# Editing a nanobody against a VOC domain-containing protein

The target is a VOC domain-containing protein from Chloroflexota: MVAPAVENRPMTEEADHLKINSIDHLHLWVGNAKQAMYWWWKGFGFKPVAYSGLETGNRRFASYVLESGKIRLVVSAAYKPTDEMSAHHMLHGDGVKVIALGVDDVEDAYKATTSRGAVSAWAPREEADEHGVLRTSAIRAYGETLHVFVDRSGYHGPFAPTYQPLNLPAESAGLKPRSITSSATSSLAR

The starting nanobody, numbered sequentially rather than by an antibody scheme: QVQLVETGGGLVQAGGSLRLSCVASGGIDDIYAMGWFRQAPGKERDFVAGIRFGNDKTYYQDSVKGRFTISRDNAKNTVYLQMNSLKPEDTAVYYCKAQFFTFEASDDDPGVWGRGTLVTVSS

Here is the predicted structure of the unmutated complex.
Amino acid sequence: MVAPAVENRPMTEEADHLKINSIDHLHLWVGNAKQAMYWWWKGFGFKPVAYSGLETGNRRFASYVLESGKIRLVVSAAYKPTDEMSAHHMLHGDGVKVIALGVDDVEDAYKATTSRGAVSAWAPREEADEHGVLRTSAIRAYGETLHVFVDRSGYHGPFAPTYQPLNLPAESAGLKPRSITSSATSSLAR
Amino acid sequence: QVQLVETGGGLVQAGGSLRLSCVASGGIDDIYAMGWFRQAPGKERDFVAGIRFGNDKTYYQDSVKGRFTISRDNAKNTVYLQMNSLKPEDTAVYYCKAQFFTFEASDDDPGVWGRGTLVTVSS
Repeated sequence: MVAPAVENRPMTEEADHLKINSIDHLHLWVGNAKQAMYWWWKGFGFKPVAYSGLETGNRRFASYVLESGKIRLVVSAAYKPTDEMSAHHMLHGDGVKVIALGVDDVEDAYKATTSRGAVSAWAPREEADEHGVLRTSAIRAYGETLHVFVDRSGYHGPFAPTYQPLNLPAESAGLKPRSITSSATSSLAR
Repeated sequence: QVQLVETGGGLVQAGGSLRLSCVASGGIDDIYAMGWFRQAPGKERDFVAGIRFGNDKTYYQDSVKGRFTISRDNAKNTVYLQMNSLKPEDTAVYYCKAQFFTFEASDDDPGVWGRGTLVTVSS
């Protein structure tokens, strides 16, 4: 009763049951989130669009979201040196911790990968706020990095719970007077 | 360290009301929000209602807006879910959740769940 001929078929996207719609974001764990944010903003032209930290109710880490075209970066640093994020940074330096992949269903992605031998990081879970529900699941990737599956179809906030919009001036030249504090930061262009 | 205990579940006729309570104890200072989720048999756990600490802003899934009200008593570290005009489709185990972390900062559980309380709405 064995049908081994089926086992010789190459895997197809439909047969894999895993559909990756996009790269949702890259999440970098860094030593100083604000410094990294300025580095990507002023050095590489990524625009800061959202922030999470003490002022937004996040007592664990400071975090900035930056965008350039379809690319979204998240840079984060824990407040306490005893935090897991700080320990990871001490060992590895600044680097990518998460490659997040947009999917239709985080449970399907999780089951598809773990049934084929991926090591679970976390089973499907939810975070919610006034903007809706963000669903994720995750597997361990190469080294200590993670692939996080993200379903943001039910979440309409700036990025994730506790993040608030961040509207920094785009340019100092021709700016209105109330943008002067952003002009002061442009002196760090060196 | 944080523990959540739900109470108030039970059997109720359609159109009736129940009030769920969730008492938080332990190291509660880092909680940024609390809320309720529910899980019907064979379904994923669905968000129901939440309250943001600090500004007490409340938010609801569309299917329960106008029928359910979340509130809290900061002095008692308790969050309530008043459920009115109950329908059979509201039958589920209701879970309280406290959220401490945002987004990807650890593979450890980013929050704490209660054990759940069963709500059964008979037709």

All structures and binding outcomes here are computed predictions, not measurements.

## CDR1, CDR2 and the target's loops

What happens with lysine in place of Tyr32, in the binder's CDR1? The predicted effect is negative. Tyrosine rests against the target's Pro161 and Thr162, whereas the lysine variant finds no reliable pose. A flexible, charged chain probably replaces that flat ring poorly.

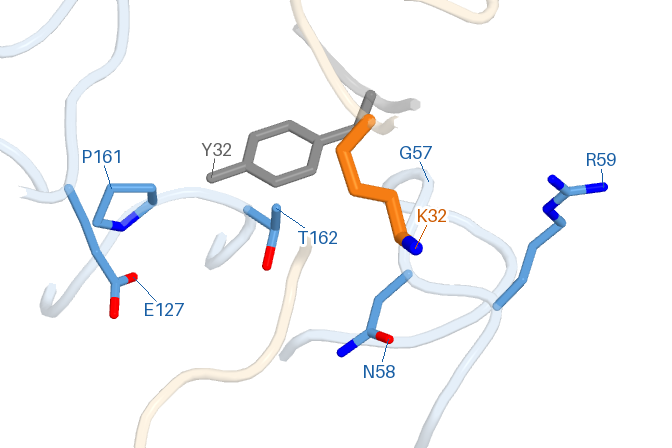
Lysine in place of Tyr32 near the target's Pro161 and Thr162, with the old side chain gray, the new one orange and target residues blue. Dashes in these pictures mark polar contacts in a single prediction; only those that persist from model to model count as bonds in the text.

How about phenylalanine in place of Tyr32, together with valine in place of Ala105 in CDR3? The pair underperforms badly in silico. The binder's Ala105 lies against the target's Phe61 and Met85, and its backbone hydrogen-bonds to Arg60. The variant cannot be placed with confidence, and either edit could be responsible.

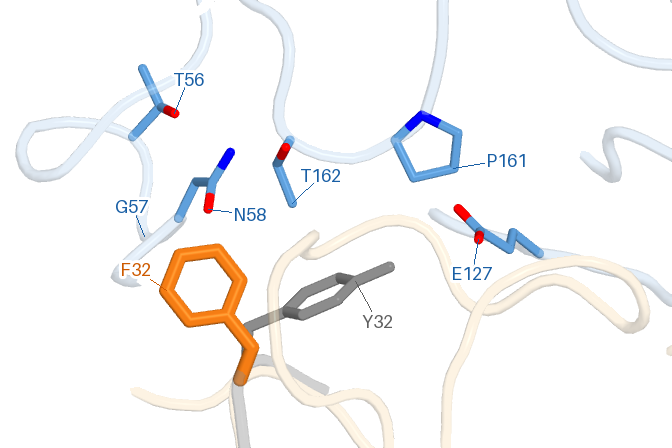
Phenylalanine in place of Tyr32, overlaid on the earlier pose near the target's Glu127, Pro161 and Thr162.

What does valine in place of Gln99, in CDR3, do? It underperforms in silico. Glutamine hydrogen-bonds to the backbone of the target's Ala128, which valine's short, nonpolar side chain cannot do. The binder's Phe47 also loses the target's Ala128 and Val133, suggesting that the bond steadies a wider patch.

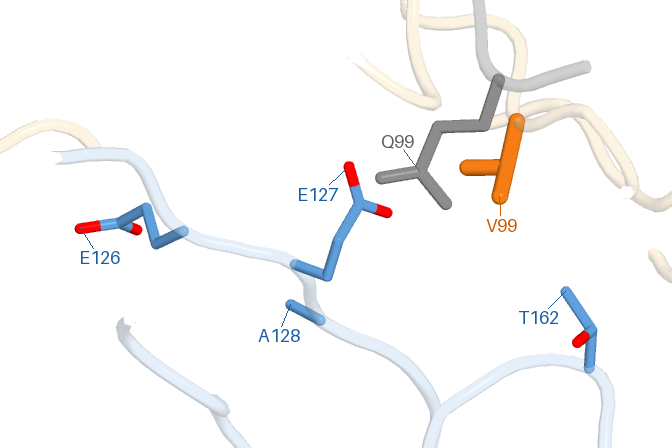
Valine in place of Gln99, beside the target's Glu126, Glu127 and Ala128.

How does arginine in place of Tyr59, in CDR2, fare? Its predicted effect is negative. Tyrosine lies along the target's Ala128, Asp129 and Glu130, while arginine keeps only Glu130. Even beside this acidic loop, the ring's fit seems to count for more than positive charge.

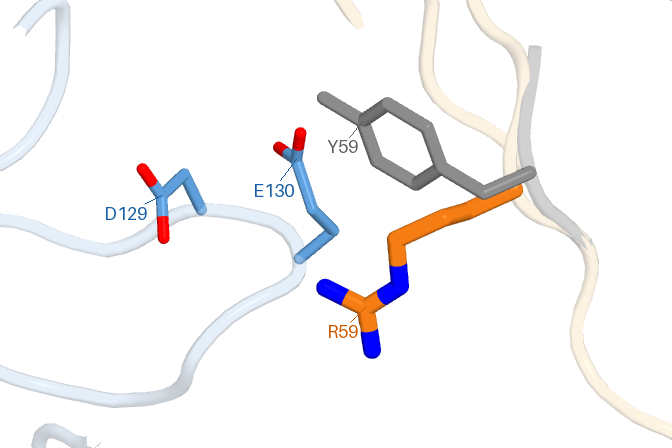
Arginine in place of Tyr59 near the target's Asp129 and Glu130, with the old binder overlaid on the new pose.

And tyrosine in place of Asp30, in CDR1? In silico, it underperforms the template, the best design so far. A salt bridge to the target's Arg59 gives way to packing against Arg60, and the binder's Phe47 again loses its contacts. The ring apparently does not repay those losses.

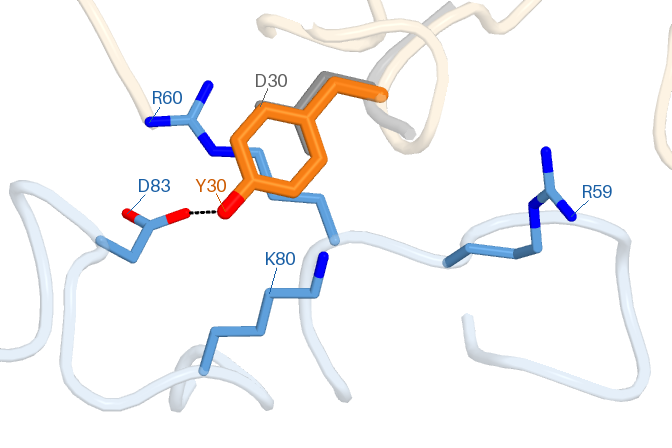
Tyrosine in place of Asp30 near the target's Arg59 and Arg60, with the old binder overlaid on the new pose.

What comes of phenylalanine in place of Tyr59, with valine in place of Ala105? The predicted effect is strongly negative. No dependable pose emerges, so the old contacts of both residues cannot be followed. Valine at binder position 105 is shared with the earlier pair and is a suspect, but it is not tested alone.

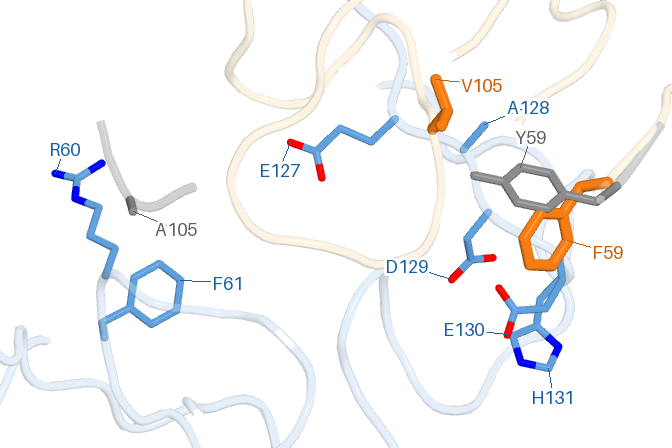
Valine in place of Ala105 and phenylalanine in place of Tyr59, overlaid on the earlier pose near the target's Arg60, Phe61 and Ala128 to Glu130.

Does serine in place of Ala33, in CDR1, make a difference? It outperforms in silico and becomes the template. Neither side chain holds a steady target contact. Elsewhere, the binder's Pro110 gains the target's Glu127, while the binder's Phe103 and Ser106 let go of the target's Leu134 and Arg125. These shifts do not explain the gain.

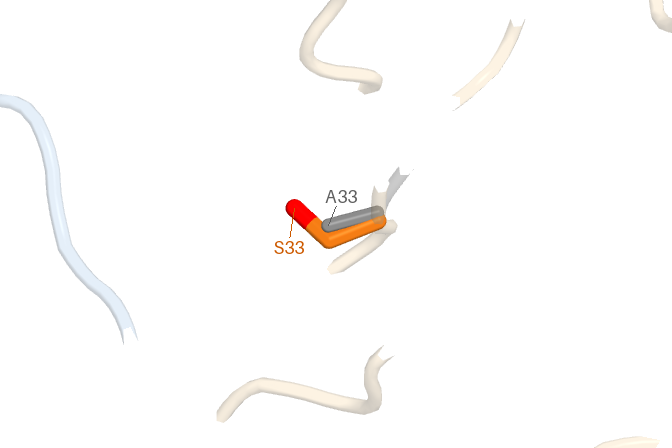
Serine in place of Ala33, with no target residue close enough to draw.

## CDR3 and the surface around the target's Arg60

What follows from aspartate in place of both Tyr32 and Ala105? The design underperforms by a wide margin in silico. Binder position 32 gives up the target's Thr162 and only grazes Arg59. The new Asp105 forms a salt bridge with the target's Arg60 and touches Trp29, but sits near the like-charged Glu84. Repulsion and the missing ring could both contribute.

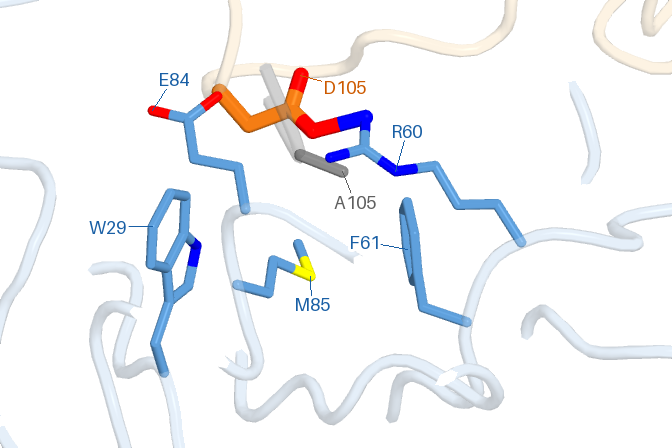
Aspartate in place of Ala105, among the target's Trp29, Arg60, Phe61, Glu84 and Met85.

What about glutamine in place of Glu104, plus tryptophan in place of Asp109? The predicted effect is neutral, so the template stays. Glutamate hydrogen-bonds to the target's His25 and His27, whereas glutamine bonds to Glu127. Binder position 109 loses a faint contact with the target's Arg125. The pose shifts, bringing the binder's Phe103 onto the target's Trp29, Phe61 and Met85, which may offset the losses.

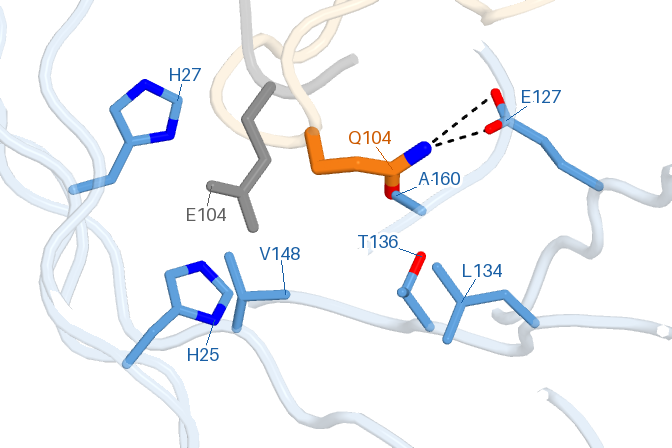
Glutamine in place of Glu104, near the target's His25, His27 and Glu127.

How does tryptophan in place of Ala105 do? The predicted effect is sharply negative. Alanine fits against the target's Phe61 and Met85, but with tryptophan no convincing pose is found. The largest side chain may be more than this spot accommodates in the present template.

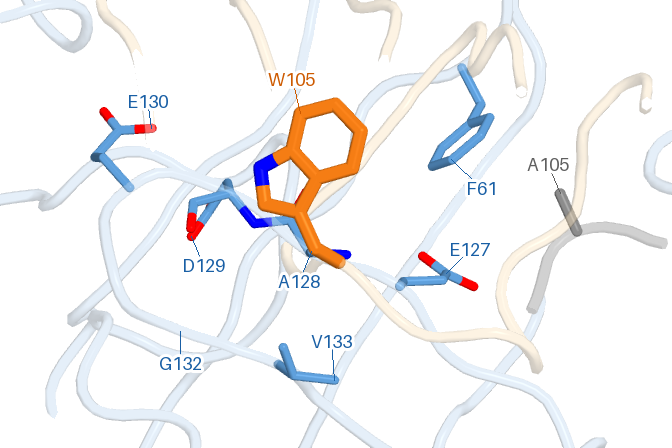
Tryptophan in place of Ala105, overlaid on the earlier pose with the target's Phe61 and Glu127 to Glu130.

And glycine in place of Ala105, with aspartate in place of Gly111? Here the predicted effect is positive, and both edits join the template. Glycine gives up alanine's contacts and only brushes target residues such as Trp29, Val98 and Trp122. Binder position 111 has no steady contact before or after. The binder's Tyr32 gains packing on the target's Pro161 and a hydrogen bond to Glu127. Glycine's flexibility may let CDR3 settle differently, though neither edit can be credited alone.

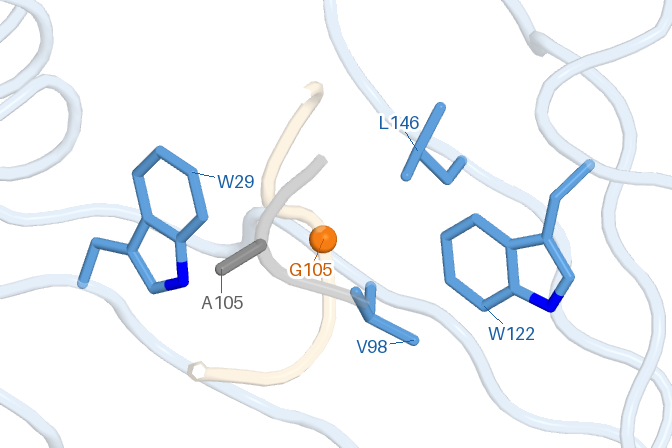
Glycine in place of Ala105 near the target's Trp29, Val98, Trp122 and Leu146, with the old binder overlaid on the new pose.

What does aspartate in place of Gly105 bring? It performs on a par with the template in silico and is not kept. Aspartate adds a salt bridge to the target's Arg60 and packs on Met85, but the binder's Tyr32 loses the target's Glu127 and Pro161. Gains and losses seem to cancel. This hints that Asp32 hurt the earlier aspartate pair, although the templates differ.

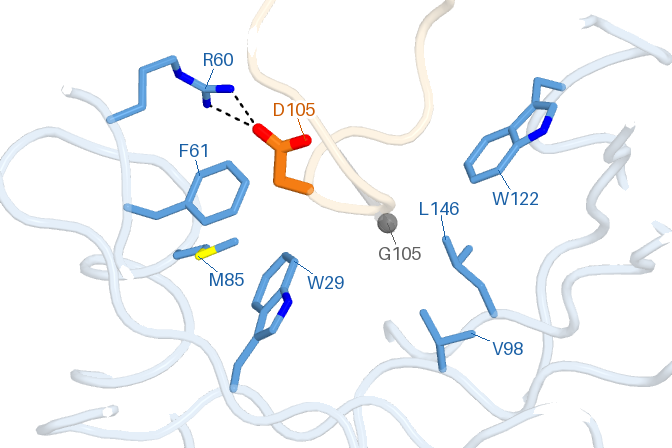
Aspartate in place of Gly105, near the target's Trp29, Arg60 and Met85.

What is the effect of valine in place of Ser33, with histidine in place of Ser106? In silico, the pair underperforms heavily. Valine loses serine's light touch on the target's Ala128, and histidine trades a hydrogen bond to the target's Glu84 for bonds to Arg60 and Asp83. The pose shifts, separating the binder's Tyr32 from the target's Glu127 and Pro161. Extra bulk at either position could be the cause.

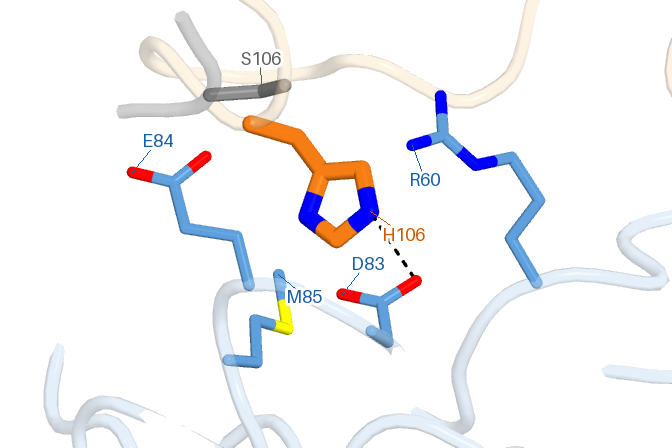
Histidine in place of Ser106, beside the target's Arg60, Asp83 and Glu84.

How do valine in place of Asn55, in CDR2, and histidine in place of Gly105 work together? Their predicted effect is negative. Valine drops a marginal contact with the target's Glu130. Histidine packs on the target's Arg60, Phe61 and Met85 and hydrogen-bonds to Asp83, yet the binder's Thr102 and Phe103 lose the target's Arg60 and Trp29. New contacts at one position can come at its neighbors' expense.

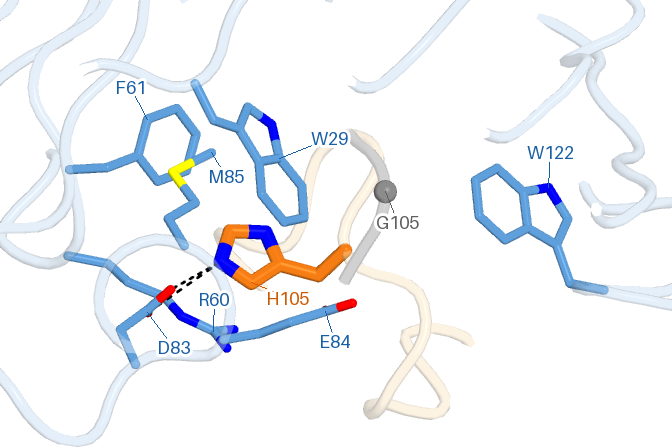
Histidine in place of Gly105, among the target's Arg60, Phe61, Asp83 and Met85.

What about lysine in place of Thr102, alongside tyrosine in place of Gly105? The predicted effect is negligible, leaving the template unchanged. Lysine gives up threonine's hydrogen bond to the target's Arg60 and lies near the like-charged Arg125. Tyrosine covers much the same surface as histidine and also bonds to the target's Asp83. A ring can evidently fit here, though its benefit might be masked by the lysine.

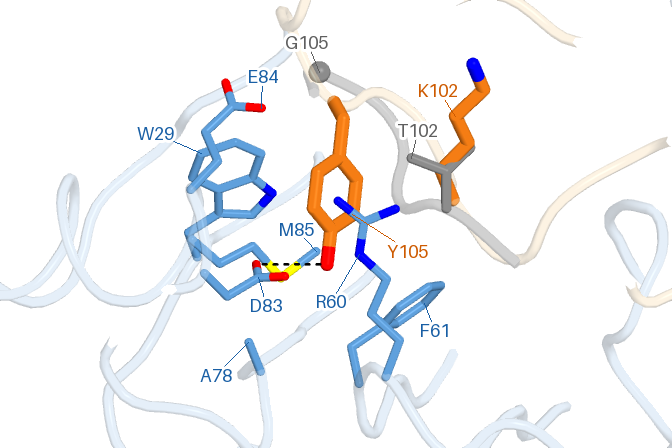
Tyrosine in place of Gly105 and lysine in place of Thr102, with the target's Arg60, Phe61, Asp83 and Met85.

## The target's acidic patches

How does histidine in place of Tyr59 compare? It underperforms markedly in silico. In this template, tyrosine both packs on the target's Ala128 and hydrogen-bonds to its backbone, while histidine retains only Asp129 and Glu130. The binder's Tyr32 and Phe47 also lose the target's Glu127 and Ala128. The smaller ring probably lacks tyrosine's reach.

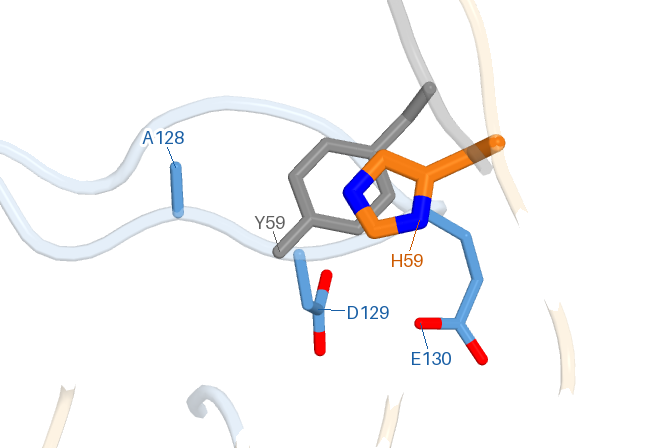
Histidine in place of Tyr59, beside the target's Ala128, Asp129 and Glu130.

And serine in place of Tyr59, with glutamine in place of Glu104? The predicted effect is large and negative. Serine touches only the target's Glu130, and glutamine again abandons the target's His25 and His27 for Glu127. Since glutamine was tolerated in an earlier round, losing tyrosine is the likelier cause, though the pair cannot settle that.

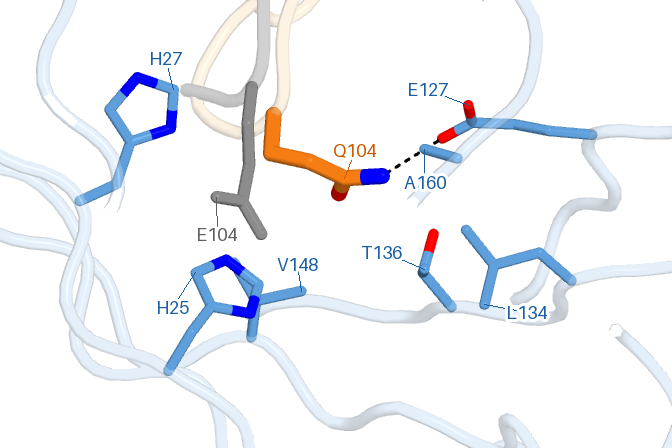
Glutamine in place of Glu104, with the target's His25, His27, Glu127 and Val148.

What changes with tyrosine in place of Asp108, in CDR3? The variant is level with the template in silico and is not carried forward. Aspartate forms a salt bridge with the target's Arg60 but lies close to Glu84, which tyrosine merely skims. Losing an attraction and a repulsion together may roughly balance.

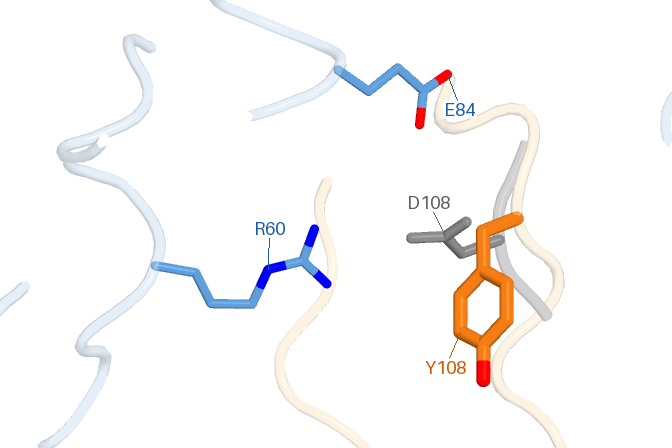
Tyrosine in place of Asp108, near the target's Arg60 and Glu84.

## The whole interface

The best design carries serine in place of Ala33, glycine in place of Ala105 and aspartate in place of Gly111. It far outperforms the starting nanobody in silico, with a moderately confident predicted interface.

Its sequence is: QVQLVETGGGLVQAGGSLRLSCVASGGIDDIYSMGWFRQAPGKERDFVAGIRFGNDKTYYQDSVKGRFTISRDNAKNTVYLQMNSLKPEDTAVYYCKAQFFTFEGSDDDPDVWGRGTLVTVSS

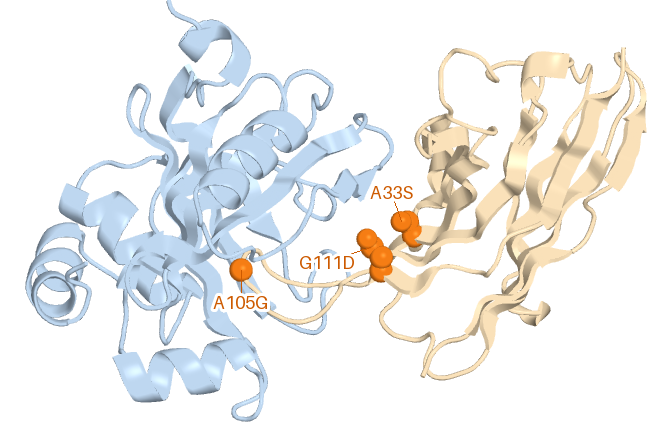
The final complex, with the target pale blue, the binder pale orange and side chains that differ from the start as orange spheres.

The predictions favor a firm hold on the target's stretch from Glu126 to Glu130. That means tyrosine at binder position 59, a hydrogen-bonding glutamine at 99, and tyrosine at 32, which links the target's Glu127 to Pro161 and Thr162.

In the modelled CDR3, the aromatic Phe103 covers the target's Trp29, Phe61 and Met85, and Glu104 bonds to the target's His25 and His27. The binder's Asp107 and Asp108 pair with the target's Arg140 and Arg60. These contacts are less firmly established as requirements, since Phe103 and Asp107 are never edited and replacing Glu104 or Asp108 can be neutral.

The predictions also favor serine at binder position 33 and, as a pair, glycine at 105 with aspartate at 111, although none makes substantial target contact. They argue against replacing the binder's Tyr32, Tyr59 or Gln99, against tyrosine at 30, and against tryptophan, and possibly valine, at 105.